# Minibinder edits against a Eubacteriales RidA family protein

Target, a RidA family protein from Eubacteriales: MKHTYYKSTTSSSPLSAAVKAGETLYLSGQLGISPETGKIVSHDAGEQTVQVLKNMEDVLTQAGYSFEDVVKTMIFVADRGDMPAVNNAYSSVWGEDKPARSAVQVVFPNPAVKVEIEAIAVKQTAD

Starting binder, 92 residues: SNYDSEYVDEILEIIKELLADPEYRDIVEALEGEREEILKVLNDDDKKFVLDVETKAGDEYTVGLRKEGDYLVLQVWDEDTQTHKMYEIPLR

Predicted complex (target, then binder):
Amino acid sequence: MKHTYYKSTTSSSPLSAAVKAGETLYLSGQLGISPETGKIVSHDAGEQTVQVLKNMEDVLTQAGYSFEDVVKTMIFVADRGDMPAVNNAYSSVWGEDKPARSAVQVVFPNPAVKVEIEAIAVKQTAD
Amino acid sequence: SNYDSEYVDEILEIIKELLADPEYRDIVEALEGEREEILKVLNDDDKKFVLDVETKAGDEYTVGLRKEGDYLVLQVWDEDTQTHKMYEIPLR
Repeated sequence: MKHTYYKSTTSSSPLSAAVKAGETLYLSGQLGISPETGKIVSHDAGEQTVQVLKNMEDVLTQAGYSFEDVVKTMIFVADRGDMPAVNNAYSSVWGEDKPARSAVQVVFPNPAVKVEIEAIAVKQTAD
Repeated sequence: SNYDSEYVDEILEIIKELLADPEYRDIVEALEGEREEILKVLNDDDKKFVLDVETKAGDEYTVGLRKEGDYLVLQVWDEDTQTHKMYEIPLR
């Protein structure tokens, strides 16, 4: 069975934006990069998180998924002190049933990056 | 340790030597204008400083300073090539 590879519109790195294997979609980490400018939208972690989520939504929609299908996320932050702002924006895209999650502090090559989020989505069986 | 404004001068001289390539001249000049922010980073382990620099030639860089243990870490991100360089400056 062949996998489906979805190309990135925001990165020239050697990666796919997502890979679908069976009913599971593996999303590459997204940055708070504007698709229009190719640059980080803001130095504010909350505003970056909003853009990260928009970029994730674009990839999910392209593959026929939604945030409701996301079962796992991994959050990378530059500064653990930004977690409240990140959480505030992050929580807005799910209702009561949140995906499984890890969050860790890291060093990014681009010092303007404050947050990156990757995800795994599994197609829900709908009625 | 509390660092003072005279130590910022020492730090800026080290940065000038690390970024001696003429390509980085406008970055060094921009950092020389940010003495107070550099001083804050030196004296607060949780403080970071990020500066966007457009050079006279139109190149775009993002420059970061933060303290990491006994080092001041300088990052230079080249927006055009999407590559970075990182320098560690030992603090006394």

The site was mostly loops, centred on the target's Val107 to Ala112 stretch, with Lys39, His43 and Ala78 also involved. The binder faced it with a four-stranded sheet and adjoining loops. All structures and binding effects described here were computed, and none was measured. Each mutant was built from, and compared with, the best design so far.

## D46E and E79T

Of these binder loop residues, Asp46 had no lasting target contact and Glu79 grazed the target's Lys39 and Asn110. With both edits engineered in, the target was predicted to find the binder an essentially unchanged partner, and they were dropped. Neither new residue held a contact, though binder Gln82 gained a hydrogen bond to target Ser12. Glu79 had apparently contributed little.

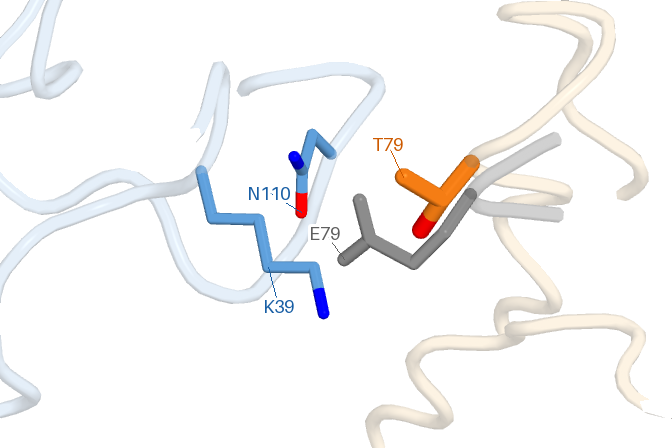
E79T near target Lys39 and Asn110, with the old side chain gray, the new one orange and target residues blue. Only one of the repeated predictions is pictured each time, with dashes for its possible hydrogen bonds; only those that persist from model to model count as bonds in the text.

## E60Y and E68K

On the binder's second strand, Glu60 formed a salt bridge with target Lys39, and Glu68 brushed target Val107. The predicted consequence was weakened binding, so neither edit was kept. The mutant could not be placed reliably on the target. Tyrosine lacks the charge to pair with lysine, which may have contributed.

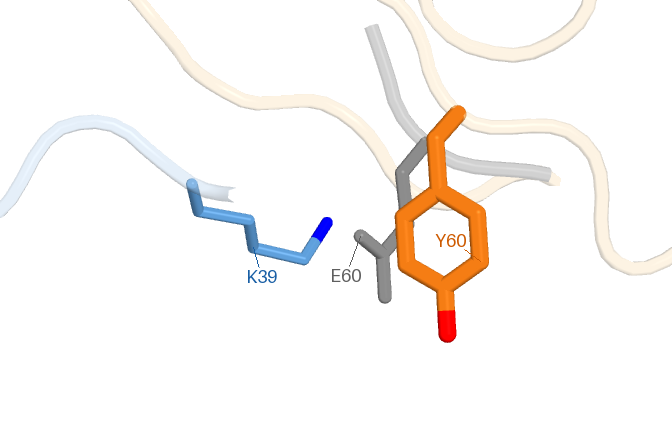
E60Y beside target Lys39.

## E60D, E79Y and H84F

Binder Glu60 paired with target Lys39, Glu79 lightly touched Lys39 and Asn110, and His84, on the fourth strand, rested on target Pro109. Basically, these edits pushed predicted binding sharply upward, and the mutant became the best design so far.

Asp60 kept the salt bridge and also packed against Lys39. Tyr79 lay against the same lysine and hydrogen-bonded to the target's Asn110 and Ile40 backbone. Phe84 stayed on Pro109, while binder Gln82 gained hydrogen bonds to target Ser12. Tyrosine plausibly suited this spot because its ring can cover lysine's hydrocarbon stem while its hydroxyl reaches polar groups, but no edit could be credited alone.

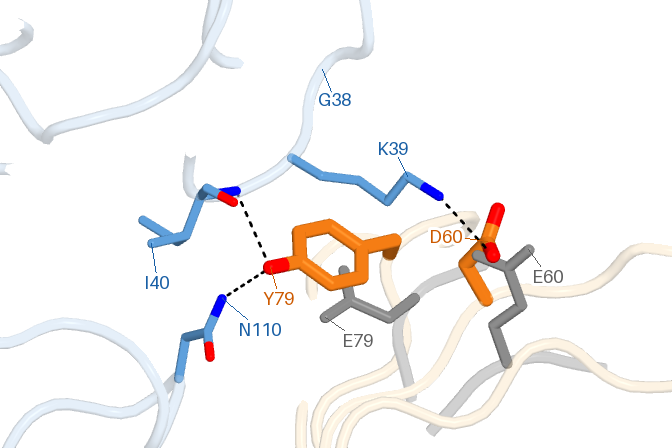
E79Y and E60D with target Gly38, Lys39, Ile40 and Asn110.

## Q75R and Y79S

Binder Gln75, on the third strand, hydrogen-bonded to the backbone of target Phe108 and Pro109 and leaned on Pro111. Tyr79 engaged target Lys39, Ile40 and Asn110. Taken as a whole, this mutant was expected to bind much less tightly than the best design so far, and was discarded. No trustworthy binding arrangement emerged. Arginine may have fitted the backbone poorly, and serine lacked tyrosine's ring and reach.

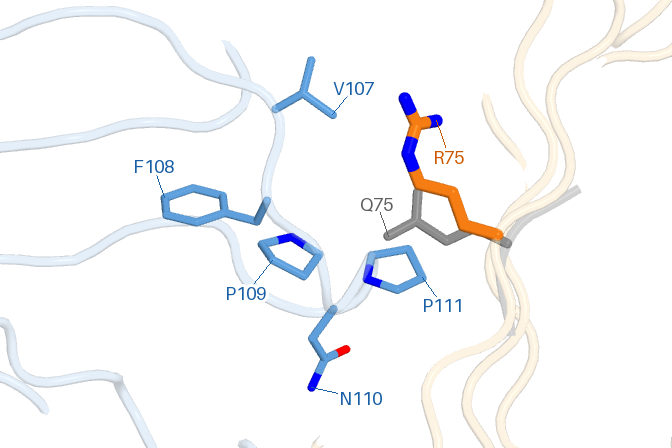
Q75R against the target's Val107 to Pro111 stretch.

## K48L, D60S and E68K

Binder Lys48, in a loop, bonded to the target's Ala78 backbone and formed a salt bridge with target Asp79. Asp60 paired with target Lys39, and Glu68 skimmed Val107. In the prediction, the target found this mutant a looser partner, and it was set aside.

Leu48 only grazed target Pro111, Ser60 hydrogen-bonded to Lys39, and Lys68 held no contact. Binder Glu54 picked up a salt bridge with Lys39, but that apparently did not make up for the lost charge pairs.

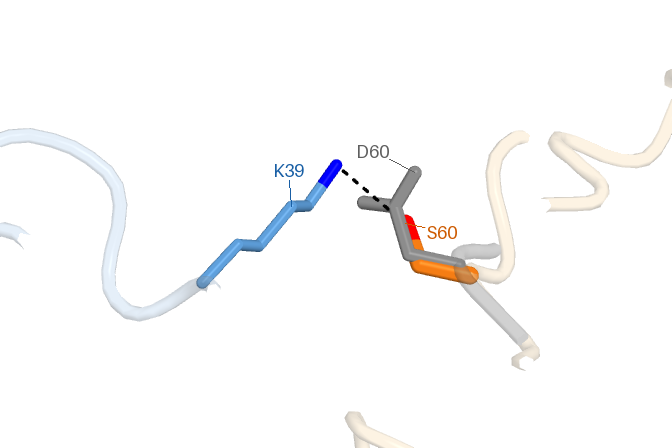
D60S beside target Lys39.

## D60N, R66M and Y79V

Binder Asp60 and Tyr79 both held target Lys39, with Tyr79 also bonding to Ile40 and Asn110. Arg66, on the second strand, just reached target Val107. The computed consequence was greatly weakened binding, and the edits were dropped. The mutant's position on the target was uncertain. Removing both the charge and the ring around Lys39 was a likely cause.

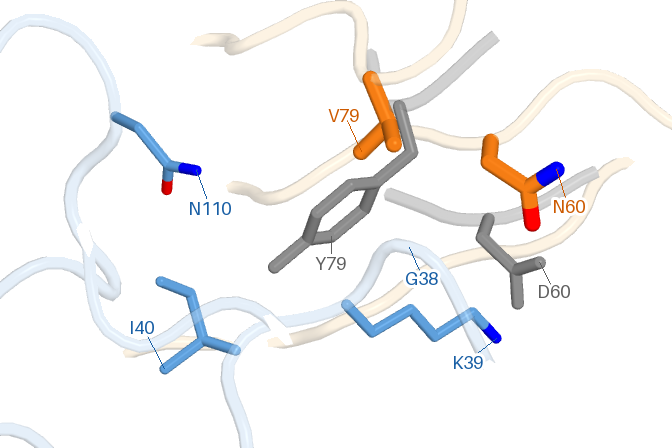
Y79V and D60N with target Gly38, Lys39, Ile40 and Asn110.

## V50L and W77L

Binder Val50, on the first strand, sat against target Pro111 and Ala112, and Trp77, on the third, covered Pro109 and Asn110. Together the edits drove modelled binding steeply downward and were not kept. No dependable complex was obtained. Both sites stayed hydrophobic, so shape probably mattered: leucine is longer than valine and lacks tryptophan's broad face.

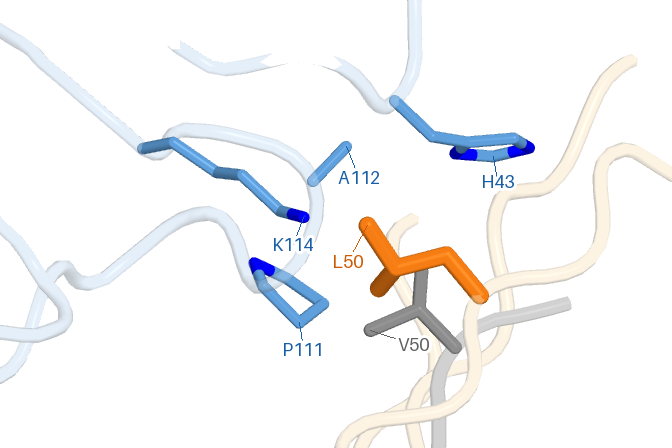
V50L among target His43, Pro111, Ala112 and Lys114.

## E68Q and Q82D

Binder Glu68 had only slight contact with target Val107. Gln82, on the fourth strand, hydrogen-bonded to target Ser12, including its backbone. By prediction, this mutant might well bind about as tightly as the best design so far, which stayed in place. Gln68 made no lasting contact, while Asp82 preserved the Ser12 bonds, suggesting that either polar side chain could serve there.

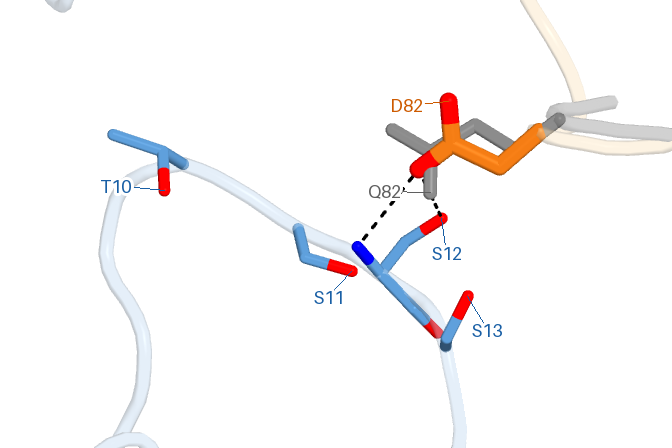
Q82D beside the target's Thr10 to Ser13 loop.

## K48R and T62A

Binder Lys48 engaged target Ala78 and Asp79, and Thr62, on the second strand, lay against target Pro111 and Ala112. With these edits, the target was predicted to find the binder a tighter partner, and both were carried forward.

Arg48 only brushed target Ala78 and Gln105, Ala62 kept Pro111 alone, and binder Tyr79 lost its bond to target Ile40. The contacts did not explain the gain, although a smaller residue at 62 might have let the proline settle closer.

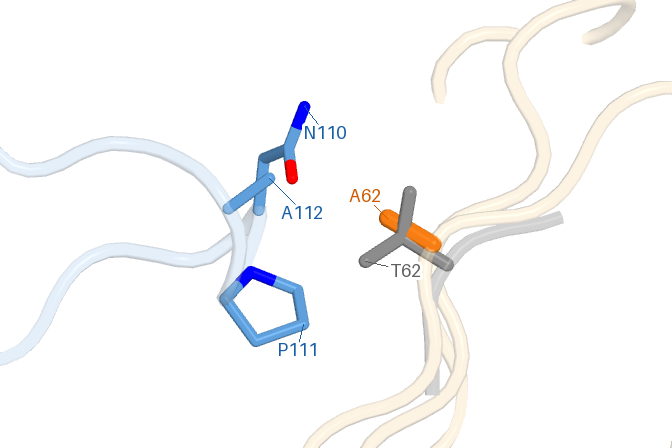
T62A beside target Asn110, Pro111 and Ala112.

## V50Y and D60Q

Binder Val50 contacted target Pro111 and Ala112, and Asp60 formed the salt bridge to Lys39. The expected consequence was much weaker binding, so the mutant was discarded.

Tyr50 kept those contacts and added packing and a hydrogen bond with target His43, but binder Asp52 lost its own bond to that histidine. Gln60 packed against and hydrogen-bonded to Lys39 without a charge. The new contacts were apparently poor substitutes for those lost.

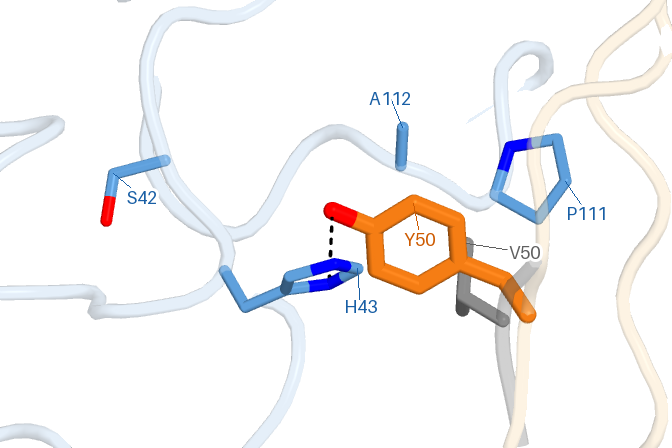
V50Y among target Ser42, His43, Pro111 and Ala112.

## K67Q and F84L

Binder Lys67, on the second strand, had no regular target contact, and Phe84 rested on target Pro109. Basically, the pair moved predicted binding upward, and this mutant became the best design so far. Gln67 also stayed clear of the target, and Leu84 still met Pro109. An aromatic ring seemed unnecessary there, but the contacts left the improvement unexplained.

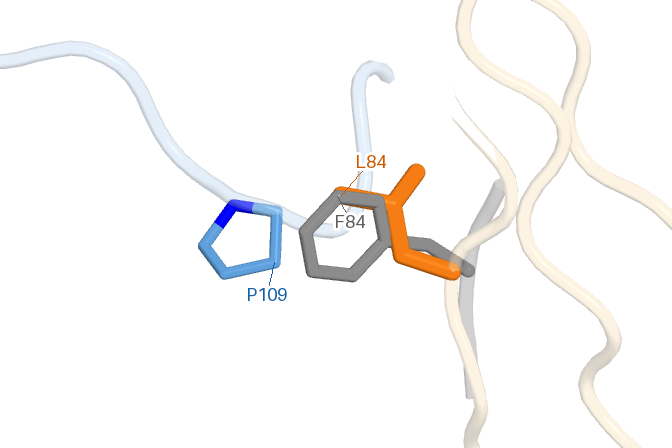
F84L against target Pro109.

## V28I and A30K

Val28 and Ala30 lay in the binder's second helix, without lasting target contacts. The mutant was computed to bind about as tightly as the best design so far and was not adopted. Neither new residue engaged the target, which probably explained the indifference.

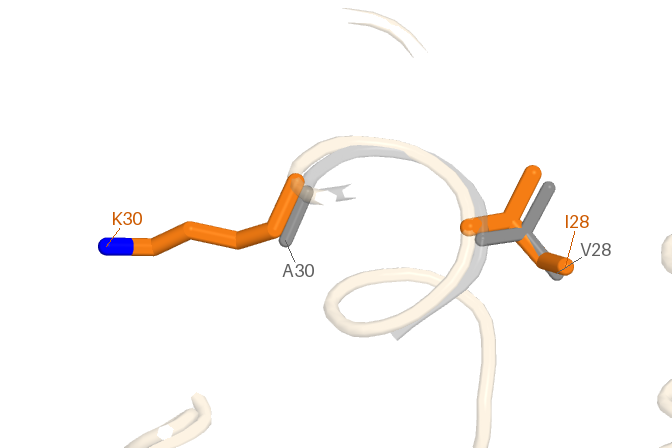
V28I and A30K, with no target residue close enough to draw.

## L39A and V73I

Neither Leu39, in the binder's third helix, nor Val73, on its third strand, engaged the target. The target was predicted to find this mutant much the same partner, and the edits were left out. Both replacements stayed off the interface, so the changes in size presumably mattered little to it.

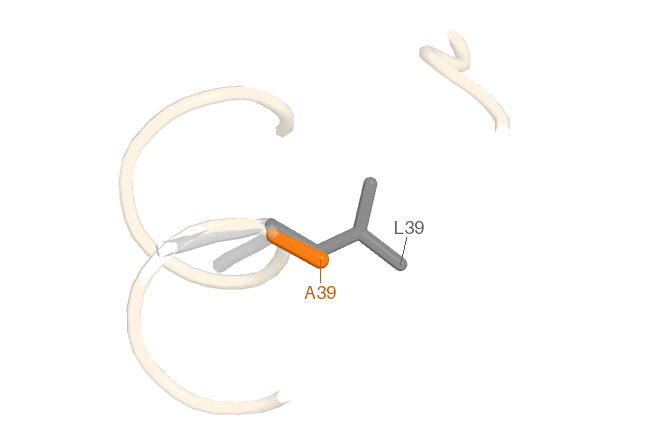
Binder edit L39A, with no target residue near enough to show.

## R66F, Q75M and T81V

Binder Arg66 lay against target Val107, Gln75 bonded to the Phe108 and Pro109 backbone and touched Pro111, and loop residue Thr81 grazed Ser12. The modelled consequence was severely weakened binding, and none of the edits was kept.

Phe66 and Val81 held no contacts, and binder Gln82 lost a bond it had been making to the target's Thr10 backbone. Met75 packed against Pro109 and Pro111 but made no hydrogen bonds. Leaving the target's backbone without glutamine's amide was a plausible part of the loss.

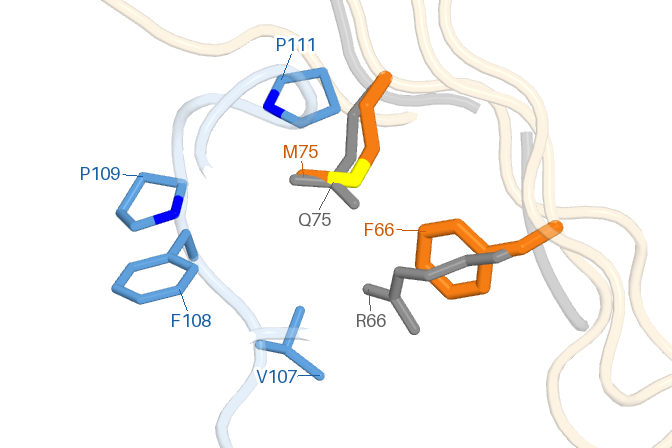
Q75M and R66F with target Val107, Phe108, Pro109 and Pro111.

## D78N and L84F

Binder Asp78, on the third strand, had no stable target contact, and Leu84 met target Pro109. These edits moved predicted binding essentially nowhere and were dropped. Asn78 made no contact, and Phe84 again rested on Pro109. Either hydrophobic residue seemed acceptable, which cautioned against crediting the earlier gain to F84L alone.

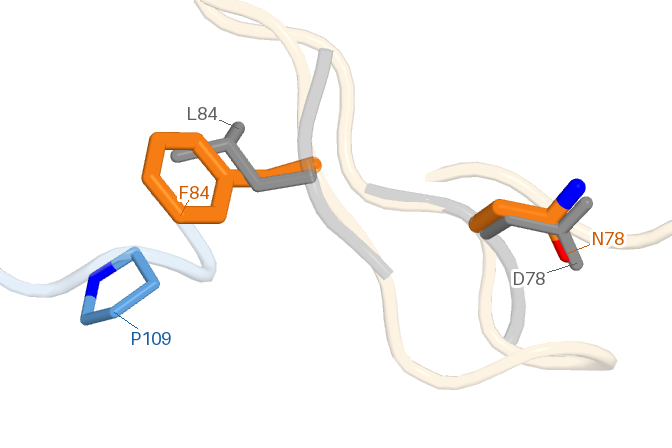
L84F and D78N, with target Pro109.

## A20P, E34S and L51A

Binder loop residues Ala20 and Glu34, and Leu51 on the first strand, had no persistent target contacts. Taken together, the edits were expected to leave binding about as tight as before, and were not carried forward. The replacements also stayed clear of the target, the likely reason for the tolerance.

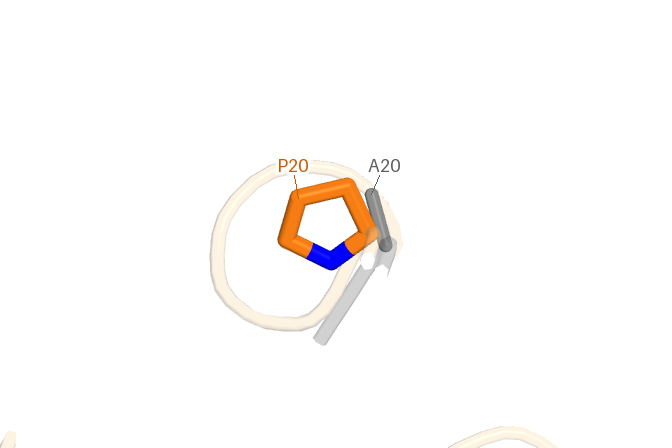
A20P, with no target residue within drawing distance.

## D60K and Q75F

Binder Asp60 paired with target Lys39, and Gln75 bonded to the Phe108 and Pro109 backbone while touching Pro111. In the calculation, the target found this mutant a far looser partner, and it was discarded. Its placement was unreliable. Lys60 might have repelled Lys39, and phenylalanine's side chain could not replace the backbone hydrogen bonds.

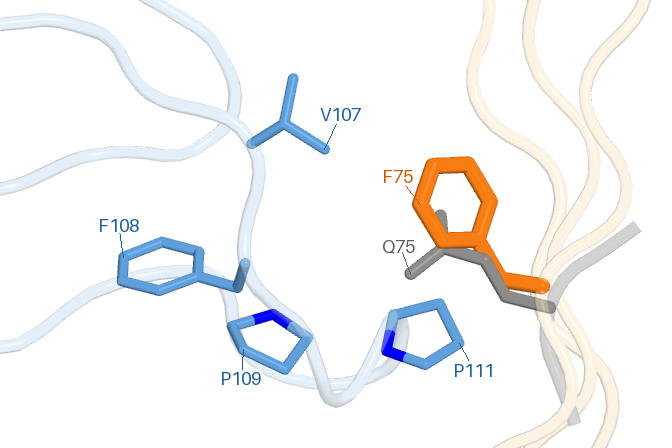
Q75F near target Val107, Phe108, Pro109 and Pro111.

## D52T and Y79L

Binder Asp52, on the first strand, hydrogen-bonded to target His43. Tyr79 lay on target Lys39 and bonded to Asn110. The predicted consequence was a large loss of binding, so neither edit was kept. No convincing bound arrangement was found. Threonine may have served His43 poorly, and leucine offered neither ring nor hydroxyl.

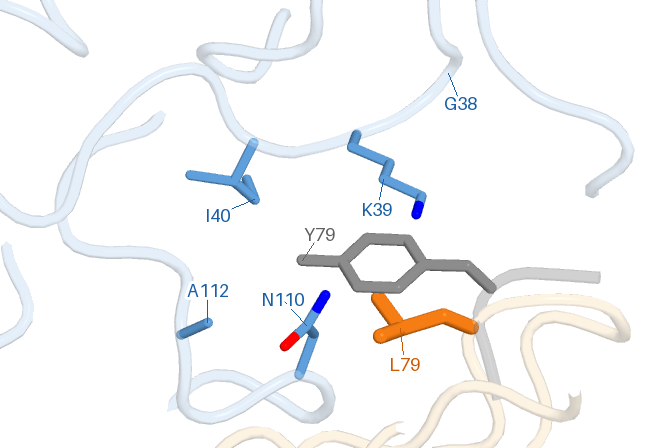
Y79L among target Gly38, Lys39, Ile40, Asn110 and Ala112.

## Y79D and Q82T

Binder Tyr79 contacted target Lys39 and Asn110, while Gln82 bonded to target Thr10 and Ser12 and lay against Ser11. Basically, the edits sent computed binding far downward, and they were dropped. The complex could not be modelled with confidence. A negative charge near Lys39 apparently could not stand in for tyrosine, though Thr82 may have shared the blame.

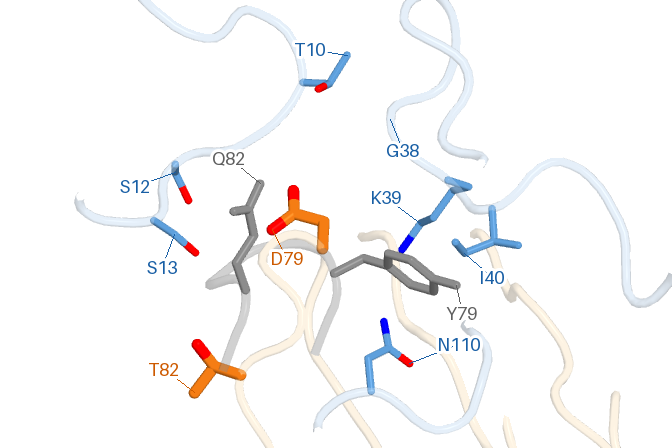
Q82T and Y79D with target Thr10, Ser12, Ser13, Lys39 and Asn110.

## The overall best design

The overall best carried K48R, E60D, T62A, K67Q, E79Y and H84L. It was predicted to bind far better than the start, with a confidently modelled interface.

Final binder: SNYDSEYVDEILEIIKELLADPEYRDIVEALEGEREEILKVLNDDDKRFVLDVETKAGDDYAVGLRQEGDYLVLQVWDYDTQTLKMYEIPLR

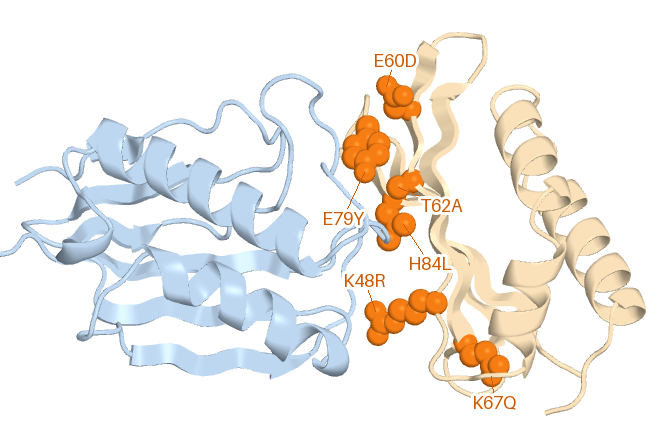
The whole final complex, with the target pale blue, the binder pale orange and side chains that differ from the start as orange spheres.

## What this target wants

Every mutant combined edits, so preferences at single positions remained inferences. Around target Lys39, the predictions favored an acidic residue at binder position 60, with aspartate in the best design, and Tyr79 to cover the lysine and bond to Asn110. Along the target's Pro109 to Ala112 loop, they favored compact Val50 and Ala62, broad Trp77, leucine or phenylalanine at 84, and Gln75 to hydrogen-bond with the Phe108 and Pro109 backbone.

At the edges, the favored design placed binder Asp52 at target His43, Arg48 at the Ala78 backbone and Arg66 against Val107. Glutamine or aspartate at binder position 82 suited target Ser12.

The predictions argued against a neutral or positive residue at 60, enlarging Val50, shrinking Trp77 or Tyr79, and replacing Gln75 with arginine or a nonpolar residue. Mutants edited only away from the interface made little predicted difference.